A methionine on one of the target's helices lies at the heart of this binding site, surrounded by proline-rich loops and exposed backbone. The target is an HTH LytTR-type domain-containing protein from Alphaproteobacteria, possibly just one domain of it, and the binder is a nanobody. All structures here are computer models, and every effect on binding is predicted by evaluating their interfaces, not measured.

Target sequence: MFEFLKLKSHDTKETDSDTQSTQPEPPRFMARLKKDIGPCVWAVSEDEHFIKVYGEKGEDRILYRFSDAVHDLREFKGTRVDLDHWILQEAIERVEPVGDTFEVVIKSGKRFSVSDSYRSVLLESQWIKQD

Starting nanobody: QVQLQESGGGLVQAGGSLRLSCAASGSILSINMVGWYRQAPGKQRELVAAISRSGRIFYANSVKGRFTISRDNAANTVYLQMNSLKPEDTAVYYCNVLKIEGPLDIRLYWGQGTQVTVSS

Numbering is sequential along each chain and follows no antibody scheme. The methionine is the target's M30, and in the starting model the binder's CDR3 loop covers it with L98, I106 and L108. That loop also forms backbone hydrogen bonds with the target's Q23, P39, V41 and K77. Each step mutates the current lead, the best design so far, and is compared with it.

## Step 1: P103F

What happens when a CDR3 proline becomes phenylalanine?

Prediction: The calculation strongly disfavors it. The binder's P103 rests against the target's F76 and K77 and hydrogen-bonds with K77, backbone to backbone. With phenylalanine, the model finds no reliable binding arrangement. Proline restricts the backbone, so it may hold this turn in shape in a way a bulky aromatic residue cannot.

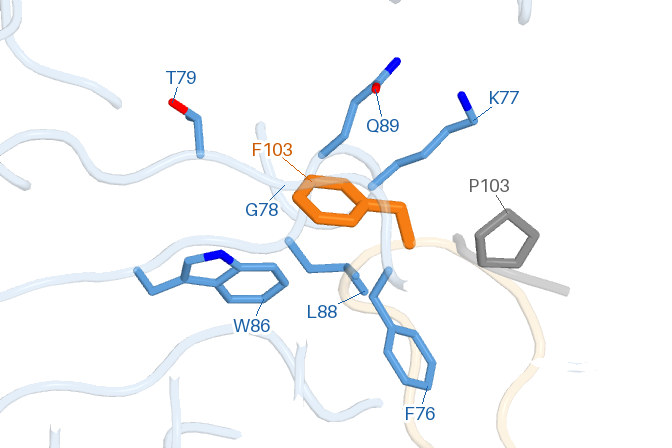
P103F overlaid on the earlier pose near the target's F76, K77 and Q89, with the old side chain gray, the new one orange and target residues blue. Here and below, any dashes link polar atoms that lie close in one sampled model; a bond that most other predictions lack is treated as absent in the text.

## Step 2: R107S

How does the design fare with a small serine in place of CDR3's arginine?

Prediction: A large loss is expected. R107 lies against the target's P39, between two binder residues that bond to the target's backbone. Serine is too short to offer a similar surface, which may be why the variant cannot be placed with confidence.

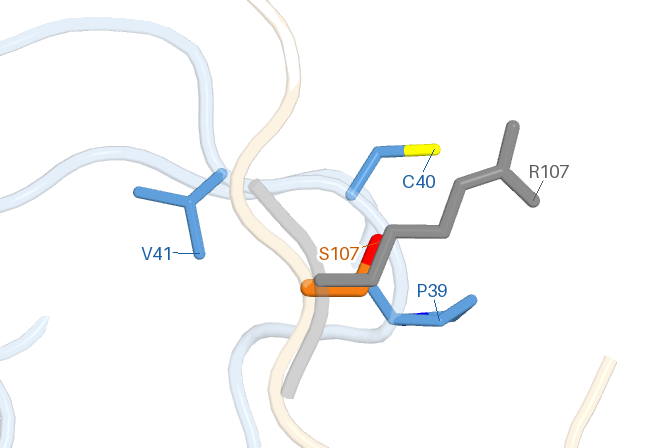
R107S overlaid on the earlier pose, beside the target's P39, C40 and V41.

## Step 3: R107K

What about lysine at the same position?

Prediction: This variant is also much less likely to bind, by the model. Lysine keeps the positive charge and most of the length, yet no dependable pose emerges. Arginine's flat guanidinium group may matter, although its contact with the target's P39 does not explain so large an effect.

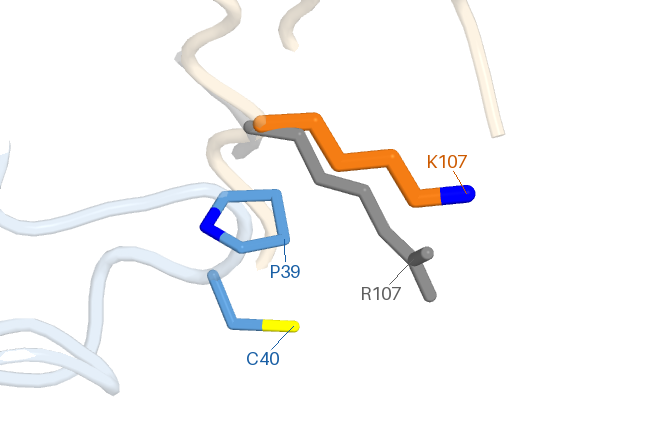
R107K overlaid on the earlier pose, next to the target's P39 and C40.

## Step 4: G102L

Does leucine in place of the glycine in CDR3 help or hurt?

Prediction: It is expected to hurt badly. G102 hydrogen-bonds through its backbone to the target's Q23, and the leucine variant has no trustworthy pose. Glycine can adopt backbone angles that strain other residues, and the turn just before the binder's P103 may need them.

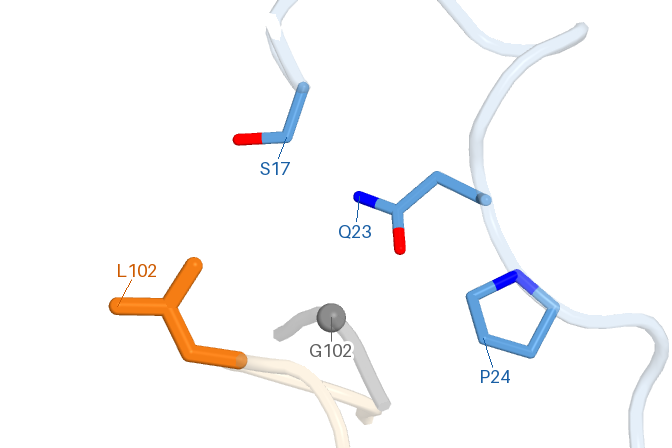
G102L overlaid on the earlier pose, with the target's S17, Q23 and P24.

## Step 5: G102Y

How does tyrosine do in that glycine's place?

Prediction: The modelled interaction gets much weaker. Where G102 bonded to the target's Q23, no contact can now be assigned reliably. An aliphatic and an aromatic replacement fare alike, which suggests that the trouble is bulk or lost backbone freedom.

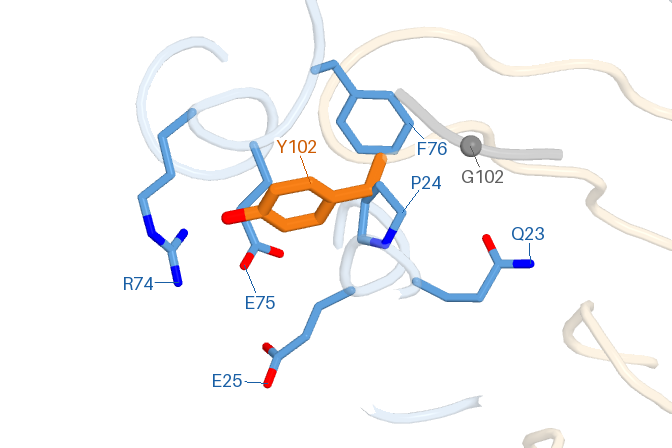
G102Y overlaid on the earlier pose, near the target's Q23, P24, E75 and F76.

## Step 6: P103N

What does asparagine, a residue common in turns, do at position 103?

Prediction: It brings a large predicted loss. The model no longer settles on a complex, whereas P103 sat against the target's F76 and K77. Asparagine is far smaller than phenylalanine, so size alone seems an unlikely cause. Both lack proline's backbone-constraining ring.

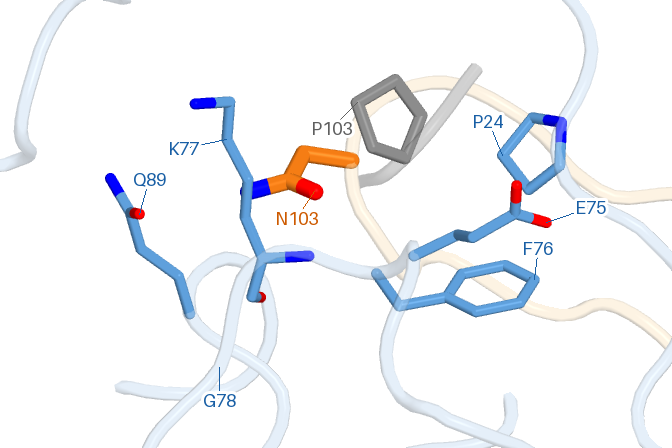
P103N overlaid on the earlier pose, near the target's F76, K77 and Q89.

## Step 7: Y109I

What follows from replacing the tyrosine at the end of CDR3 with isoleucine?

Prediction: The mutation is heavily disfavored by the calculation. Y109 leans on the target's P39, and with isoleucine the docking becomes uncertain. Aromatic rings pair well with proline, and a branched aliphatic side chain may be a poor substitute for that flat face.

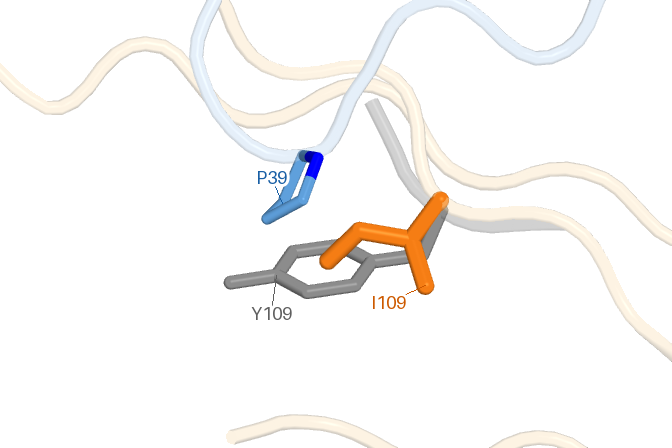
Y109I overlaid on the earlier pose, beside the target's P39.

## Step 8: L98R/L104V

How does the model respond when one CDR3 leucine becomes arginine and another valine?

Prediction: Binding becomes far less likely, by the model. L98 touches the target's P26 and M30, and L104 its K77 and Q89, but the double mutant has no credible pose. Putting a charge against nonpolar P26 and M30 is a plausible cause, though the two mutations cannot be judged separately.

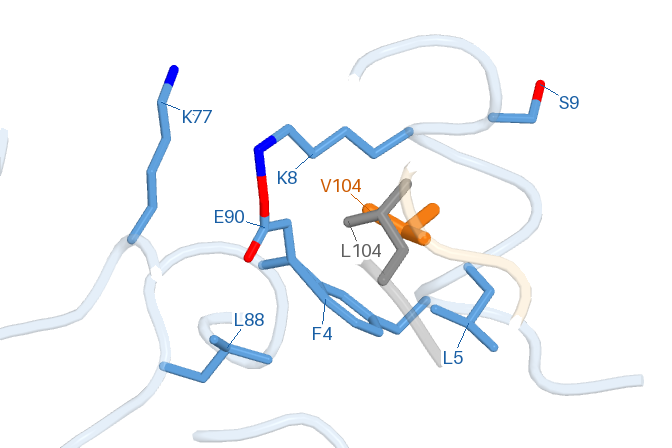
The L104V mutation, with target residues including K77, L88 and E90.

## Step 9: L98V/D105S

What is the effect of valine at 98 together with serine for CDR3's aspartate?

Prediction: A large gain is predicted, and the pair is carried into the new lead. V98 stays on the target's M30 but gives up P26. D105 had no consistent contact, while S105 grazes the target's F76 and E90. The nanobody shifts its pose, so that its M33 reaches M30, I106 meets P27, and R107 forms a salt bridge with E90.

Removing a negative charge near E90 may relieve repulsion, and the smaller valine may let the loop settle differently. Neither mutation is tested alone, so the credit belongs to the pair.

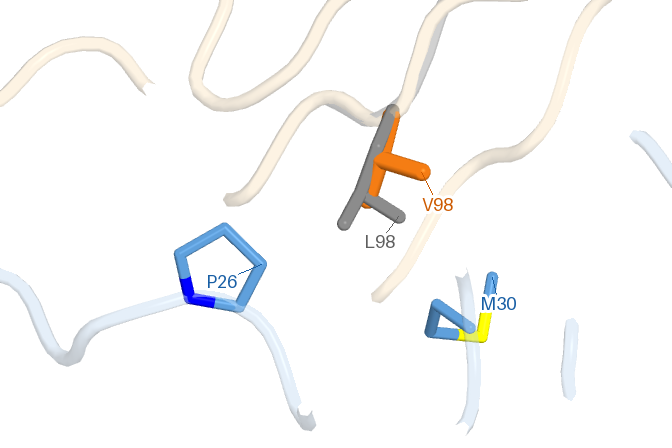
The L98V mutation, beside the target's P26 and M30.

## Step 10: I100P

What happens when proline replaces the isoleucine at CDR3 position 100?

Prediction: The modelled interaction gets weaker. Proline still touches the target's P24, P26 and F76, but loses isoleucine's packing and backbone hydrogen bond with Q23. Elsewhere the binder's M33 gains P26 and R53 gains Q23 and E25, while I106 leaves M30 and Y109 leaves P39. Proline may distort the loop, trading central contacts for peripheral ones.

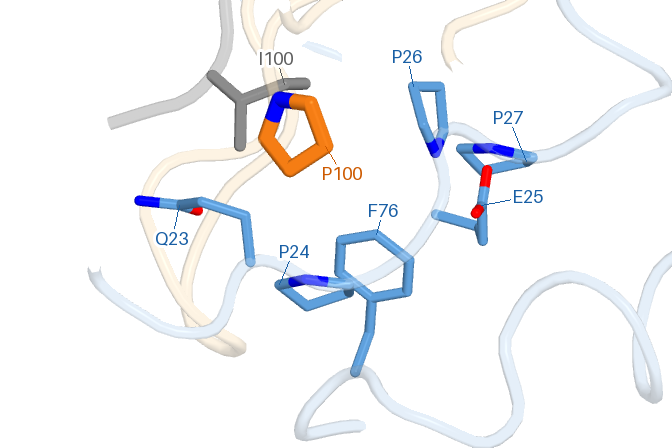
I100P among the target's Q23, P24, P26 and F76.

## Step 11: F58L

How does changing a CDR2 phenylalanine to leucine affect the design?

Prediction: It is favored by the calculation and joins the lead. F58 has no lasting contact with the target, whereas L58 meets F2 near the target's N-terminus. The backbone bond from the binder's I100 to Q23 disappears. Leucine may fit this nonpolar neighbor better, but chain ends are often mobile, so the explanation is tentative.

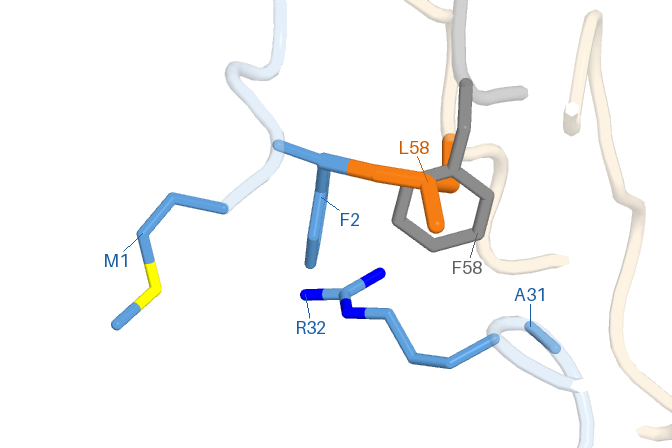
F58L with the target's M1, F2, A31 and R32.

## Step 12: I100P

What does I100P do now that the lead carries L58?

Prediction: Here the predicted loss is large. I100 rests on the target's P26 and F76, but proline holds no regular contact at all. The pose moves, and the binder's M33 comes away from the target's A31. This lead already lacks the bond from I100 to Q23, so altered loop shape or poorer packing better explains the two proline results.

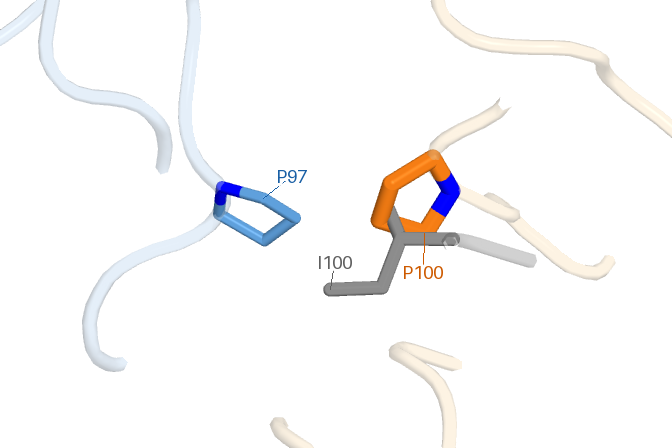
I100P with the old binder overlaid on the new pose, showing the target's P97.

## Step 13: S52K

What comes of lengthening a CDR2 serine into a positively charged lysine?

Prediction: The modelled interaction is essentially unchanged, and the lead keeps serine. Both side chains only brush the target's E25, so the opposite charges yield no salt bridge. The binder's W110 gains a hydrogen bond to the backbone of the target's K35, with no evident net benefit.

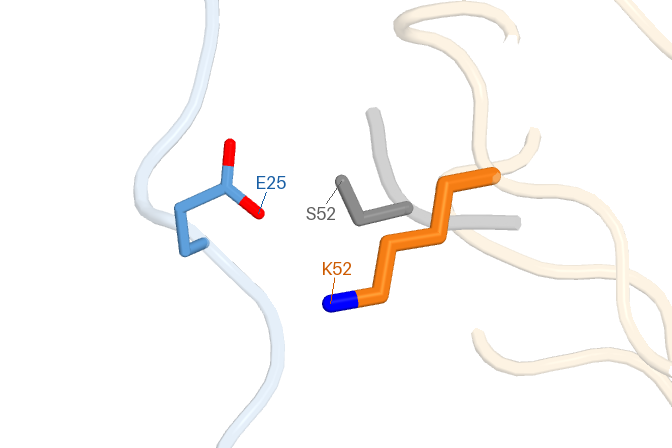
S52K beside the target's E25.

## Step 14: S105G

Does it matter if CDR3 position 105 loses its side chain?

Prediction: The calculation has no real preference, so S105 stays. Serine lightly touches the target's F76, L88 and E90, and glycine only E90. In a shifted pose, the binder's R53 and I100 hydrogen-bond to Q23 and I106 reaches L88, while P103 loses its backbone bond to K77. These changes appear to cancel, and the serine hydroxyl seems dispensable.

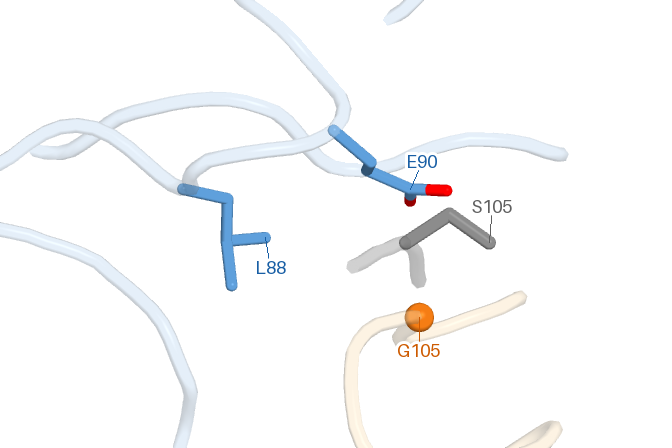
S105G near the target's L88 and E90.

## Step 15: S52Y

How does tyrosine perform at CDR2 position 52?

Prediction: It is expected to help, and this variant becomes the lead. Serine only skims the target's E25, but tyrosine lies against P26. The binder's W110 gains its bond to the K35 backbone, and M33 loses touch with M30. Lysine produced the same W110 bond without a predicted gain, so the aromatic ring on proline is the likelier source of the improvement.

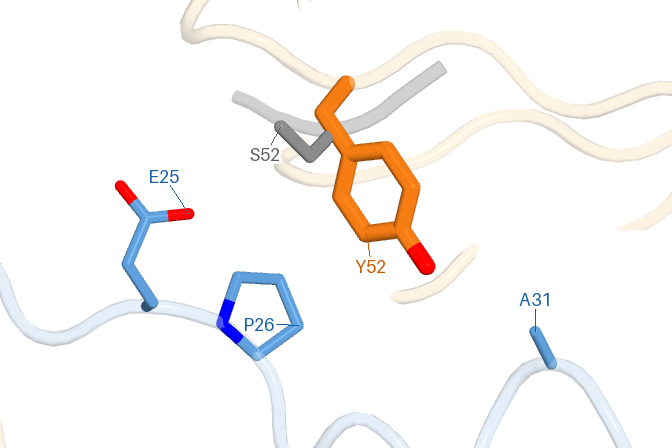
S52Y with the target's E25, P26 and A31.

## Step 16: I106V/R107K

What do two conservative changes side by side in CDR3 do?

Prediction: Together they are disfavored by the calculation. V106 keeps isoleucine's contacts with the target's P27, M30, V41 and F76, including the backbone bond to V41. K107 still lies along P39 and C40, but the salt bridge to E90 is gone. That loss is the visible suspect and fits the earlier result with lysine, although valine may also fill its space less well.

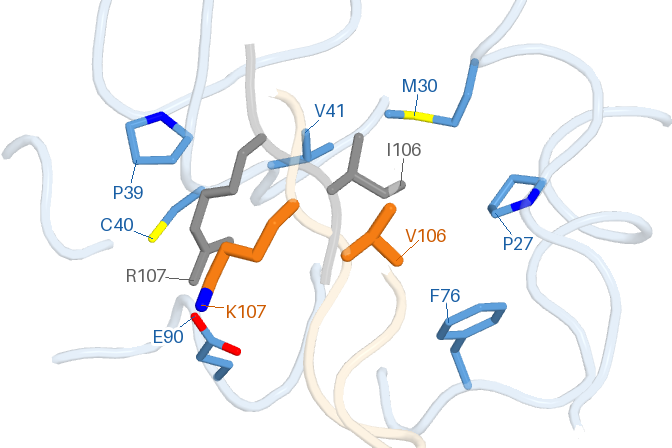
I106V/R107K among the target's P27, M30, P39, V41, F76 and E90.

## Step 17: R53L/S105V

What results from nonpolar residues at CDR2 position 53 and CDR3 position 105?

Prediction: The variant is less likely to bind, by the model. R53 hydrogen-bonds to the target's Q23, while leucine has no polar group and finds no stable contact. V105 remains marginal beside F76 and E90, and the binder's W110 loses its bond to K35. Lost hydrogen bonds may account for the result, but neither mutation can be singled out.

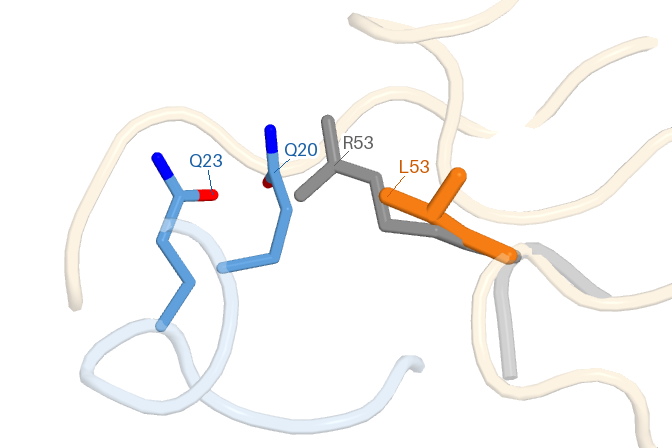
The R53L mutation, near the target's Q20 and Q23.

## Step 18: P103A/I106K

How does CDR3 respond to alanine at 103 combined with lysine at 106?

Prediction: The pair is expected to hurt severely, and the lead stands. P103 sits against the target's K77, and I106 nestles among P27, M30, V41 and F76, but the variant cannot be docked convincingly. It removes the proline and places a charge in a nonpolar patch, and either could be enough.

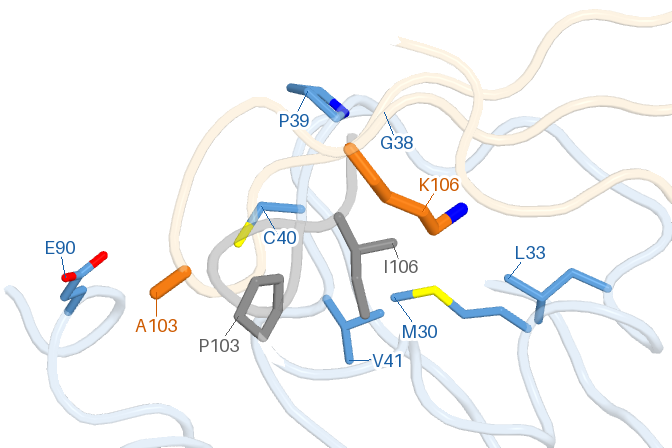
P103A/I106K with target residues including M30, P39, V41 and E90.

## What this target wants from a binder

The best design overall comes from step 15 and carries S52Y/F58L/L98V/D105S. Its modelled interface is confident, and its predicted binding is much better than the starting nanobody's.

Final nanobody: QVQLQESGGGLVQAGGSLRLSCAASGSILSINMVGWYRQAPGKQRELVAAIYRSGRILYANSVKGRFTISRDNAANTVYLQMNSLKPEDTAVYYCNVVKIEGPLSIRLYWGQGTQVTVSS

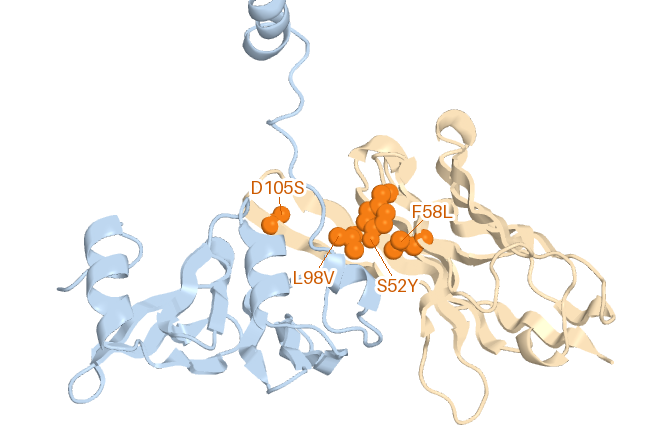
The final complex, with the target pale blue, the binder pale orange and the side chains that differ from the start as orange spheres.

The predictions favor a CDR3 that covers the target's nonpolar patch while pairing with its backbone. The binder's V98, I106 and L108 cover M30, and I100 lies on P26 and F76. Backbone hydrogen bonds join the binder's P103 to K77, I106 to V41 and L108 to P39. Glycine at 102 and proline at 103 are preferred over every replacement tried, probably because they shape the turn.

Around this core, the calculations favor tyrosines against the target's prolines, with Y52 on P26 and Y109 on P39. They prefer arginine at 107, where it can reach the target's E90, and a small, uncharged residue at 105. The binder's R53 bonds to Q23, and its framework residues Y37 and W110 bond to the backbone of A31 and K35. Leucine is favored over phenylalanine at 58, although its contact with the target's F2 does not persist in the final model.

The predictions argue against bulk at binder position 102, proline at 100, and even lysine in place of R107. Positive charges at 98 or 106 also look unfavorable, though each is seen only alongside another mutation. The binder's R56 ends up close to the target's R28, a like-charge pairing that no step tests.